A phenylalanine followed directly by an aspartate, in a helix of the target, is the feature to remember at this site. Around the pair lie more acidic side chains, a small patch of proline, leucine and tyrosine, and loops rich in serine and glycine. The target is a DUF4352 domain-containing protein from Amycolatopsis sp. CA-230715, and the binder is a small protein that meets it with two helices. Structures and binding effects alike are model predictions, so experiments might show something different.

Target sequence: MPLDVPLPTSTSSSAASPSQAAVDSGGSEKKVGKSVEVHNVSNSGVITLLSVVTTSKSKEDGDPPKSGEFVVCEVEVAGTKGEYPVNPLYLKVKLPDGKEVDSHDGNAFDAPAEPELTSGRDLKAGEKLTAKIAFDAKVVPGTKLVITDSSDDVAGEIPLA
Starting binder sequence: MSSSEEEELEEAFRRFMRKFQKQFLEDAKNGASRRRRRARYREYRRAYKEFQAIRKARARARQ

Computed backbone of the complex, before any changes:
């Protein structure tokens, strides 16, 4: 009977942490899976922040960030009631001075954020996806990821620095 | 605005979101330039802001 079941001691999930947090600047520390519940009239979902990476590098042939930095957030979006509509404009970055930046501002389209969070998918209860969303914004202390419901009302905020 | 009216507006915007996604994917399949694909994003953002402005105006008129 073969006993070479690969039970890697990769409970060294600690060793996987560096690859999960490909961080190249301060303030981009991965948040511990913080989640925001979103409750719309007929549906609900949960958005969980999985990682935050900052970079000044663009896709090939892309323009550099206008703010000097892209912040790339990896998120899990999960449906919990009805059919939750995925929409990248439900997420925005709020700077400590109150300025808000969405993923369509500046040159965020050119950020390296694959697979990209895109609209058009509805998630039934139990369905989920993982994707990246980028913002042309320089992350400083007090910067937050703001998540809204479909009425543009704030459902929650997650610190980014 | 009643919950039924909010549901109708949400459904209308969801149909718009799906149409945009289809157009965006078709542009990518057809080798559309980066400039053209960025223009699609701006159209979507503009429409989204108009939609939210309508919802907010109706909410204020209700009060």
């Amino acid at each position: 009977m073969p006993l070479d079941v690969p039970l890697p001691t990769s409970t060294s999930s600690s060793a996987a942490s560096p690859s999960q947090a490909a961080v190249d600047s301060g303030g981009s520390e991965k948040k511990v899976g913080k989640s925001v519940e979103v409750h719309n009239v007929s549906n609900s979902g949960v958005i969980t922040l999985l990682s935050v990476v900052t970079t000044s590098k663009s896709k090939e042939d892309g323009d550099p960030p206008k703010s000097g930095e892209f912040v790339v957030c990896e998120v899990e979006v999960a449906g919990t009631k009805g059919e939750y509509p995925v929409n990248p404009l439900y997420l925005k970055v709020k700077l400590p001075d109150g300025k808000e930046v969405d993923s369509h501002d500046g040159n965020a389209f050119d950020a390296p954020a694959e697979p990209e969070l895109t609209s058009g998918r509805d998630l039934k209860a139990g369905e989920k996806l993982t994707a990246k969303i980028a913002f042309d914004a320089k992350v400083v202390p007090g910067t937050k990821l703001v998540i809204t419901d479909s009425s543009d009302d704030v459902a929650g905020e997650i610190p980014l620095a | 605005m009643s919950s039924s009216e909010e549901e109708e507006l949400e459904e209308a915007f969801r149909r718009f979101m799906r149409k945009f996604q289809k157009q965006f994917l078709e542009d990518a399949k057809n080798g559309a330039s980066r400039r053209r694909r960025r223009a699609r994003y701006r159209e979507y953002r503009r429409a989204y802001k108009e939609f939210q402005a309508i919802r907010k105006a109706r909410a204020r008129a209700r009060q």

The target's marked pair is Phe109 and Asp110. In the starting model, the binder's Arg34 and Arg38, on helix 2, form salt bridges with Asp110, and Arg34 and Arg37 lie against Phe109. Farther along helix 2, the binder's Arg45 pairs with the target's Asp102 and Asp105, while Tyr44 and Tyr48 lean on the target's Leu89. Each variant below is built on the template, the best design so far, and a swap is carried forward only when it is predicted to improve binding.

The first variant is E7L, near the start of helix 1. It brings a predicted gain, so Leu7 enters the template. The binder's Glu7 makes only marginal contact with the target's Val41 and Ser42, whereas Leu7 rests firmly against Val41. A nonpolar side chain probably suits the valine better than a charged one. The gain comes even though the binder's Lys56, on helix 2, loses its salt bridge with the target's Asp152.

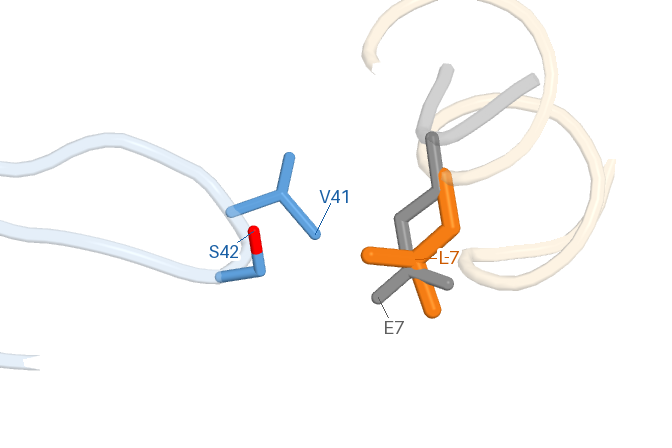
E7L in close-up, with the old side chain in gray, the new one in orange, and the target's Val41 and Ser42 in blue. Only one of the repeated predictions is pictured each time, with dashes for its possible hydrogen bonds; the text counts only contacts that most of the models share.

Next comes E10K, also on helix 1. This variant is much less likely to bind, by the model, and the template stays as it is. The binder's Glu10 hydrogen-bonds to the target's Ser42 and Asn43. For Lys10 the model settles on no reliable placement, so there are no new contacts to read. Reversing the charge may spoil the match with those polar side chains.

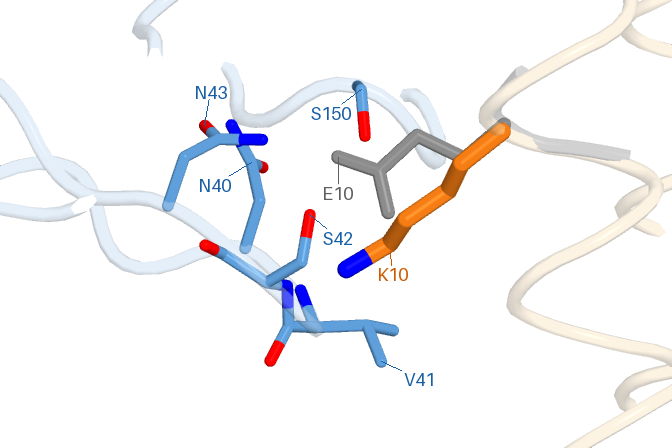
E10K, with the variant laid onto the earlier design's pose, near the target's Val41, Ser42 and Asn43.

With Q21E, farther down helix 1, computed binding stays about level, and the template keeps its glutamine. Gln21 touches the target's Ser119 and Gly120; Glu21 keeps only Ser119. Elsewhere on helix 1, the binder's Arg14 loses a hydrogen bond to the backbone of the target's Glu83, and Met17 loses its contacts with Pro85 and Asn87. Those changes would suggest a loss, so the contacts don't explain the level result.

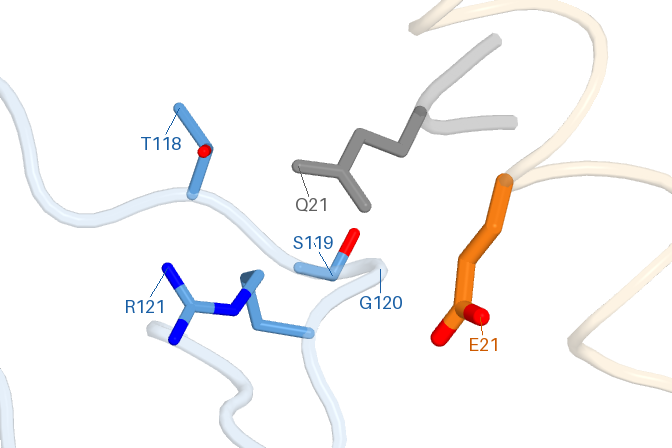
Q21E in close-up, with the target's Ser119 and Gly120 among the residues drawn.

Two swaps arrive together in the next variant: F13Y on helix 1 and R37I on helix 2. The result is a predicted loss, and neither is kept. Phe13 only grazes the target's Asn87, while Tyr13 hydrogen-bonds to it. Arg37 lies against the target's Phe109, but Ile37 holds no lasting contact with the target. The binder's Arg55 also loses its hydrogen bond to the backbone of Ser150, while Lys56 regains Asp152. Losing the arginine's contact with Phe109 may be the cost, but the pair can't be separated.

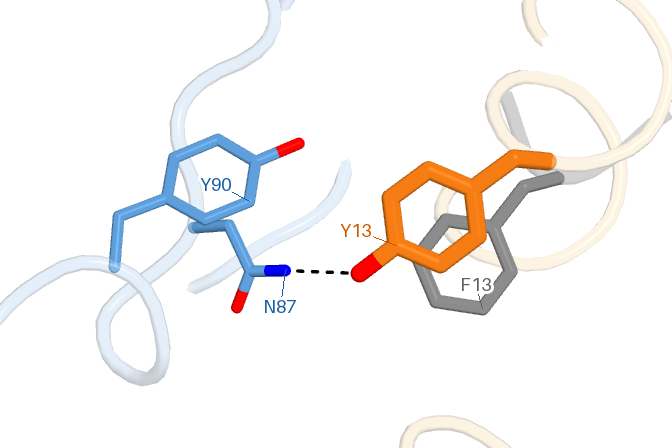
F13Y in close-up, beside the target's Asn87 and Tyr90.

L7M returns to the position of the first swap, and computed binding goes down; the template keeps Leu7. Leucine touches the target's Val41, whereas Met7 has no steady contact with the target at all. Both side chains are nonpolar, so polarity isn't the issue; methionine's more flexible chain may simply be harder to hold in place. Lys56 regains its salt bridge with the target's Asp152, which evidently isn't enough to compensate.

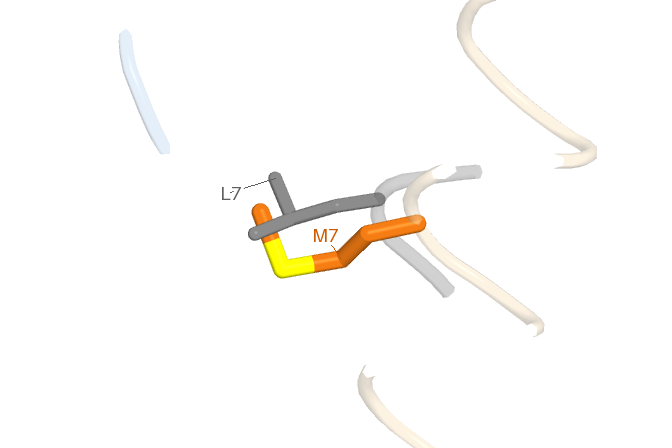
L7M, with the old binder laid onto the new pose; no target residue is close enough to be drawn.

R38S, on helix 2, is less likely to bind, by the model, and is dropped. Arg38 forms salt bridges with the target's Asp63 and Asp110 and rests on Phe109. Ser38 keeps only the Phe109 contact. Serine is probably too small to fill this place beside the phenylalanine. New contacts elsewhere, from the binder's Phe24 to Phe109 and from Lys56 to Asp152, don't rescue the variant.

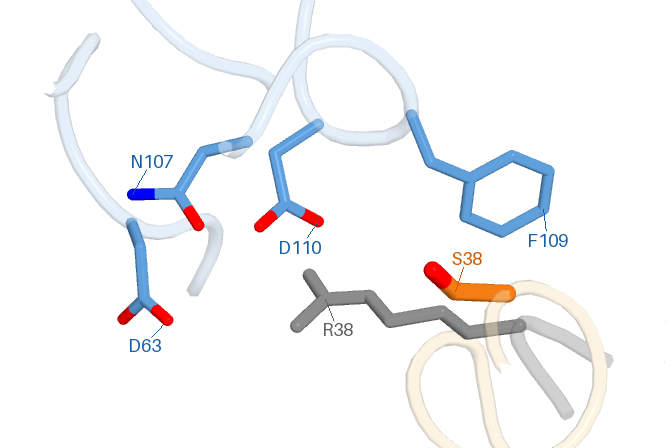
R38S in close-up, with the target's Asp63, Phe109 and Asp110 among the residues drawn.

Toward the far end of helix 2, Q52S also gives a predicted loss, and the glutamine stays. Gln52 hydrogen-bonds to the backbone of the target's Ser150 and touches Ser151 and Asp152. Ser52 keeps only Ser151, most likely because its side chain is too short to reach the rest. The binder's Tyr48 picks up a contact with Asp152, while its Lys49 ends up close to the target's Lys92, a pairing of like charges.

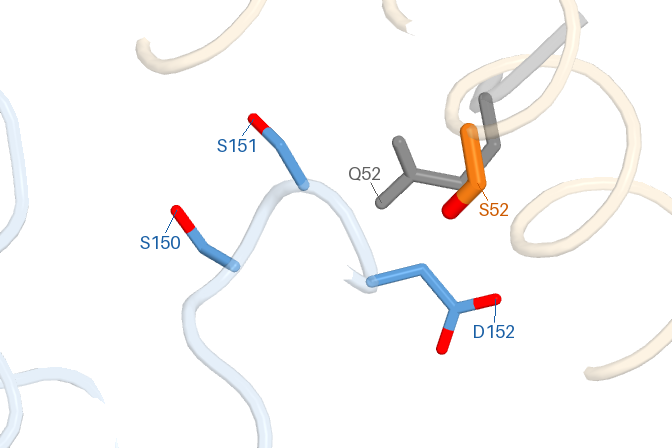
Q52S in close-up, beside the target's Ser150, Ser151 and Asp152.

The next variant pairs R14H on helix 1 with R37N on helix 2. Computed binding falls sharply, and the template is unchanged. Arg14 forms a salt bridge with the target's Asp122 and a hydrogen bond to the backbone of Glu83, while Arg37 lies against Phe109. The model places neither His14 nor Asn37 reliably. Giving up arginine's positive charge twice on an acidic target is a likely handicap, though the shares of the two swaps are unknown.

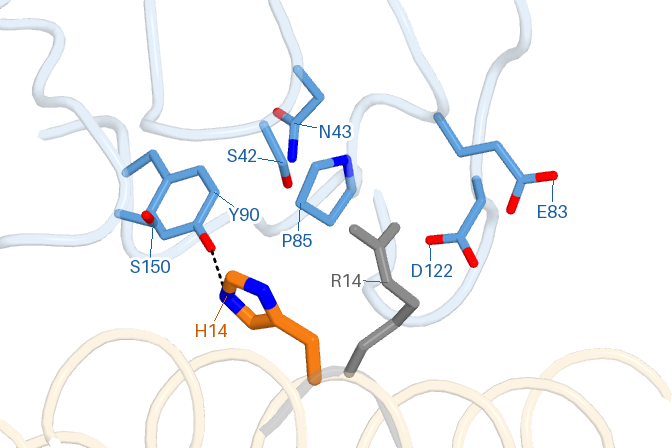
R14H in close-up, with the target's Glu83 and Asp122 among the residues drawn.

R38H and Y44F, both on helix 2, are made together. They bring a large predicted gain, and both enter the template alongside Leu7. His38 gives up arginine's salt bridges with the target's Asp63 and Asp110 but stays on Phe109. Phe44 gives up tyrosine's hydrogen bond to Asn87 and its contact with Ser119, yet still lies against Asn87 and Leu89. On helix 1, Glu10 gains contact with Val41 and Ser42, and Phe13 with Ser150, while Arg18 loses its salt bridge with Asp122. Both new side chains keep a ring against the target, which may help, but nothing here shows which swap matters more.

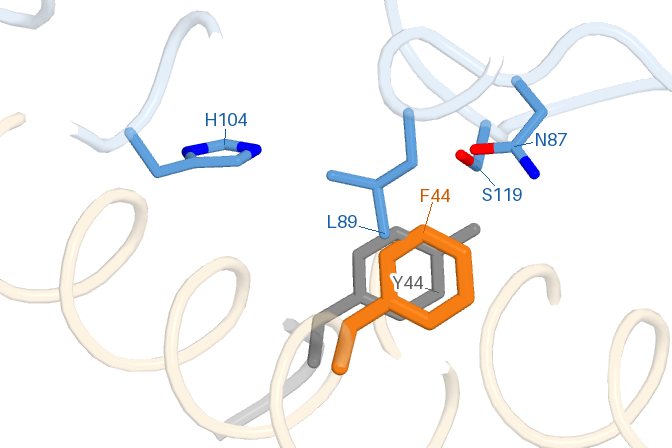
Y44F in close-up, with the target's Asn87, Leu89 and Ser119 among the residues drawn.

R34N, on helix 2, lowers computed binding, so Arg34 stays. The arginine touches the target's Lys59 and Phe109, hydrogen-bonds to the backbone of Glu60 and forms a salt bridge with Asp110. Asn34 manages only a hydrogen bond to Asp110. Being shorter and uncharged, it probably can't do the arginine's several jobs. The binder's Arg18 regains its salt bridge with Asp122, but Glu10 loses its packing against Val41 and Ser42.

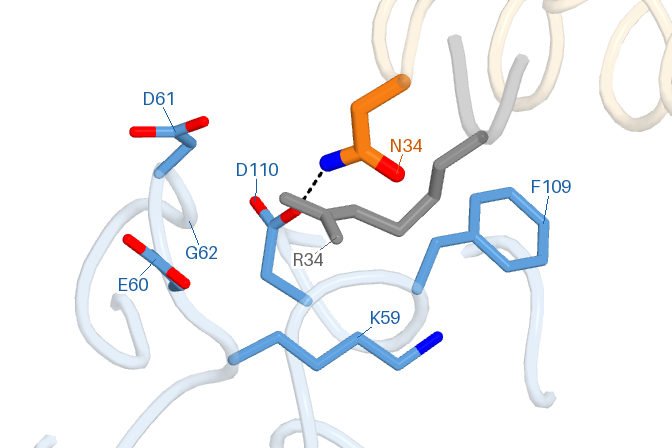
R34N in close-up, with the target's Lys59, Glu60, Phe109 and Asp110 among the residues drawn.

F44I tests the newly placed phenylalanine on helix 2, and the model predicts a loss. Phe44 lies against the target's Asn87 and Leu89; Ile44 touches His104 instead. Both side chains are nonpolar, so the missing aromatic ring is the likelier reason. On helix 1, Glu10 again loses its packing against Val41 and Ser42, and Phe13 loses Ser150.

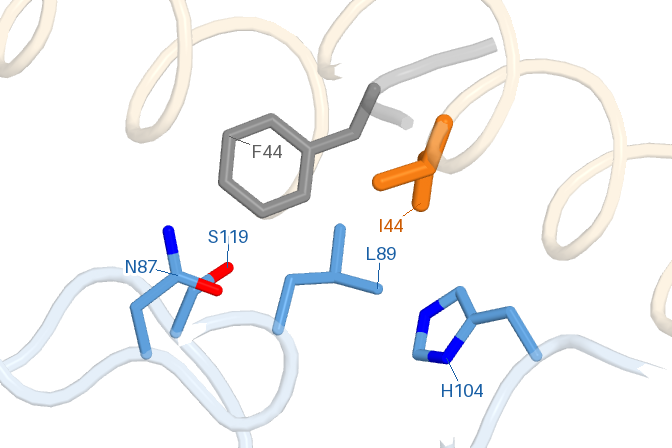
F44I in close-up, beside the target's Asn87, Leu89, His104 and Ser119.

F24M, toward the end of helix 1, is less likely to bind, by the model, and Phe24 is retained. The phenylalanine rests on the target's Ser119, which Met24 hardly reaches. Other changes pull both ways: the binder's His38 gains a hydrogen bond to His104 and Tyr41 a contact with Leu89, while Glu10 loses its hydrogen bonds to Ser42. Losing the ring may be what hurts, since methionine is nonpolar too.

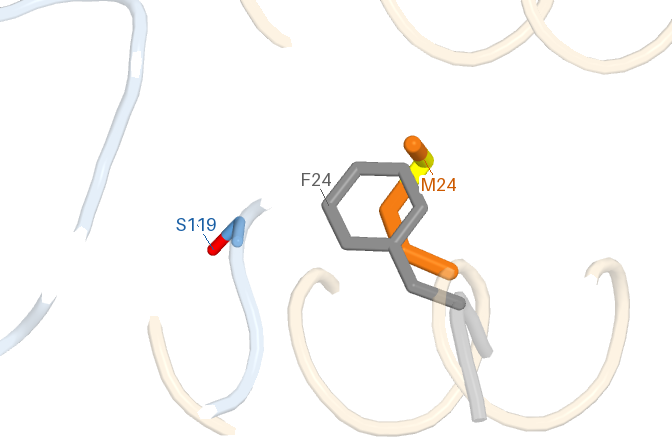
F24M in close-up, beside the target's Ser119.

R42L, on helix 2, leaves computed binding essentially unchanged, and the template keeps its arginine. Arg42 has only a glancing contact with the target's His104, and so does Leu42, which probably explains why the choice matters so little. Around it, the binder's Tyr41 gains contact with Leu89 and a hydrogen bond to Asp102, while Glu10 loses its hold on Ser42.

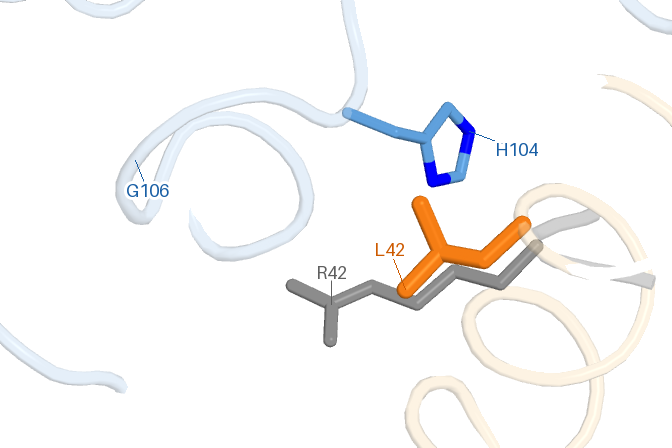
R42L in close-up, beside the target's His104 and Gly106.

L25E on helix 1 and R34K on helix 2 form another pair, with a predicted loss; neither is adopted. Leu25 touches the target's Gly120, and Glu25 has no steady contact with the target. Lys34 keeps the salt bridge with Asp110, adds one with Asp63, and hydrogen-bonds to the backbone of Asp61, but no longer packs against Lys59 or Phe109. Positive charge alone may not replace arginine's broader contact, although the glutamate could be equally to blame.

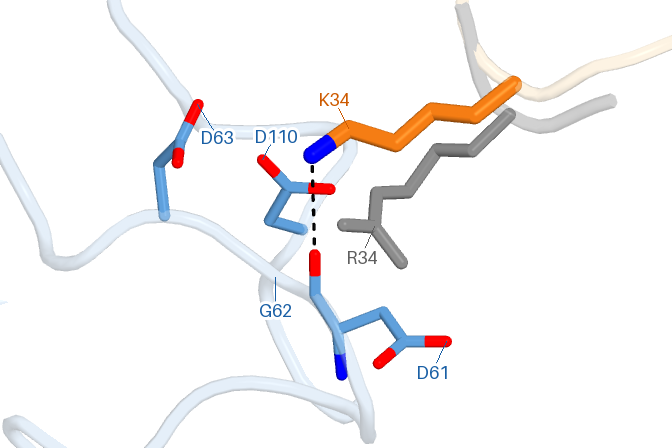
R34K, with the old binder laid onto the new pose, beside the target's Asp61, Gly62, Asp63 and Asp110.

F24Q on helix 1 joins R34Y on helix 2, and the variant takes a heavy predicted loss. The template stands. Gln24 has no steady contact with the target, where Phe24 rests on Ser119. Tyr34 still packs on Phe109 and hydrogen-bonds to Asp110, but the salt bridge to Asp110 is gone. An uncharged ring is probably a poor stand-in for arginine beside an aspartate, though the two swaps can't be weighed separately.

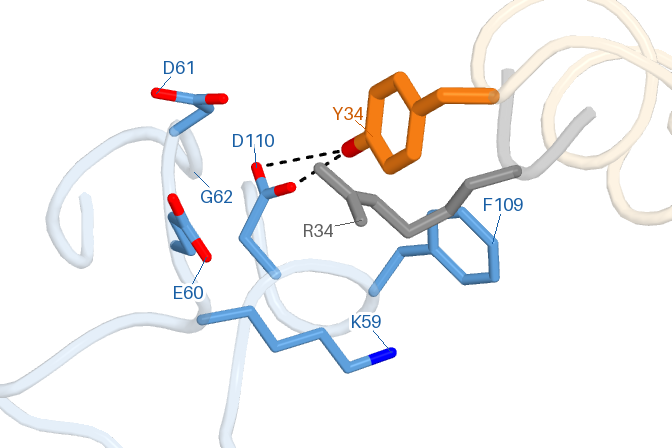
R34Y in close-up, with the target's Lys59, Glu60, Phe109 and Asp110 among the residues drawn.

Y41F, on helix 2, gives a predicted gain and joins the template. Tyr41 touches the target's Pro88, His104 and Thr118 and hydrogen-bonds to the backbone of Ser119. Phe41 loses that bond and Thr118, keeps Pro88 and His104, and adds Leu89. A less polar ring plausibly suits the proline and leucine better. The binder's His38 also gains a hydrogen bond to His104.

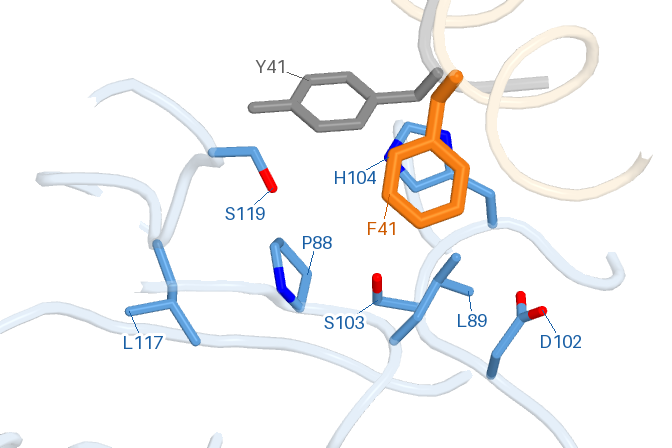
Y41F in close-up, with the target's Pro88, Leu89, His104 and Ser119 among the residues drawn.

R14M on helix 1 and Y48H on helix 2 come as a pair, and computed binding goes down; both are dropped. Met14 loses arginine's salt bridge with the target's Glu83 and finds no steady contact. His48 stays on Leu89 and even adds a hydrogen bond to the backbone of Ser150. The lost charge at position 14 is a reasonable suspect, but the pairing leaves that open.

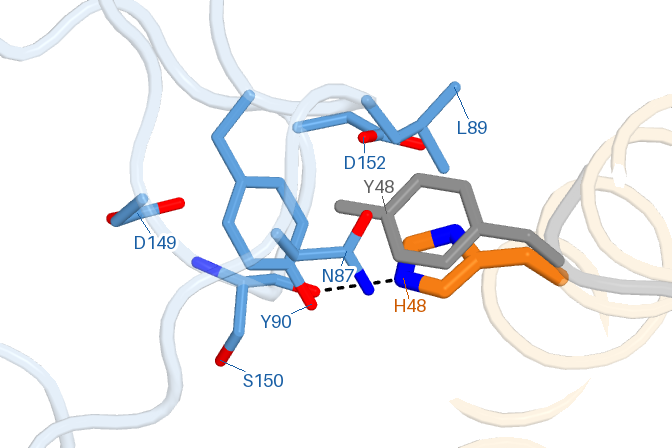
Y48H in close-up, with the target's Leu89 and Ser150 among the residues drawn.

The best design overall therefore carries E7L, R38H, Y41F and Y44F, and the model rates it far more likely to bind than the starting binder.

Final binder sequence: MSSSEELELEEAFRRFMRKFQKQFLEDAKNGASRRRRHARFREFRRAYKEFQAIRKARARARQ

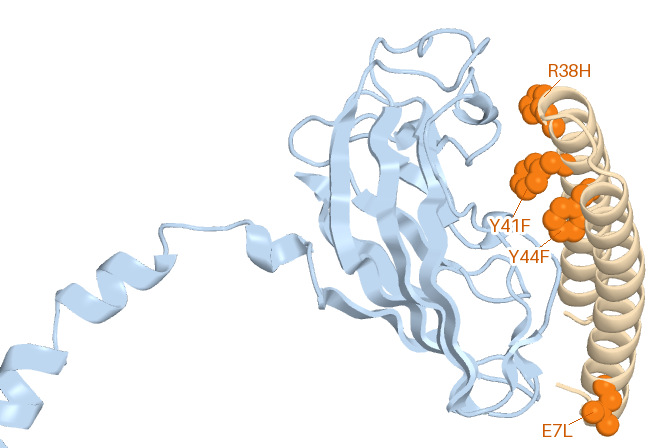
The whole final complex, with the target in pale blue, the binder in pale orange, and the side chains that differ from the start as orange spheres.

What does this target want from a binder? Beside Phe109 and Asp110, the predictions favor arginine at position 34: asparagine alone does worse, and lysine and tyrosine do worse in pairs. Against Pro88 and Leu89, they favor phenylalanine at 41 over tyrosine, and at 44 over isoleucine. At 44, its advantage over tyrosine is less certain, because that swap came with R38H. Position 38 does poorly with small serine; histidine looks promising, with the same doubt.

On helix 1, the predictions favor leucine at 7 against Val41, glutamate at 10 near Ser42, and phenylalanine at 24 on Ser119. At the far end of helix 2, glutamine at 52 has the length to reach Ser150 and Asp152. Arginine at 14 and 37 looks worth keeping, though its replacements were only ever tried in pairs. Positions 21 and 42 tolerate the one change tried at each.

What the predictions advise against is a lysine at 10, or shortening the side chains at 34 and 52. Nor should contacts simply be tallied: the salt bridge between the binder's Lys56 and the target's Asp152 disappears in a better variant and returns in several worse ones.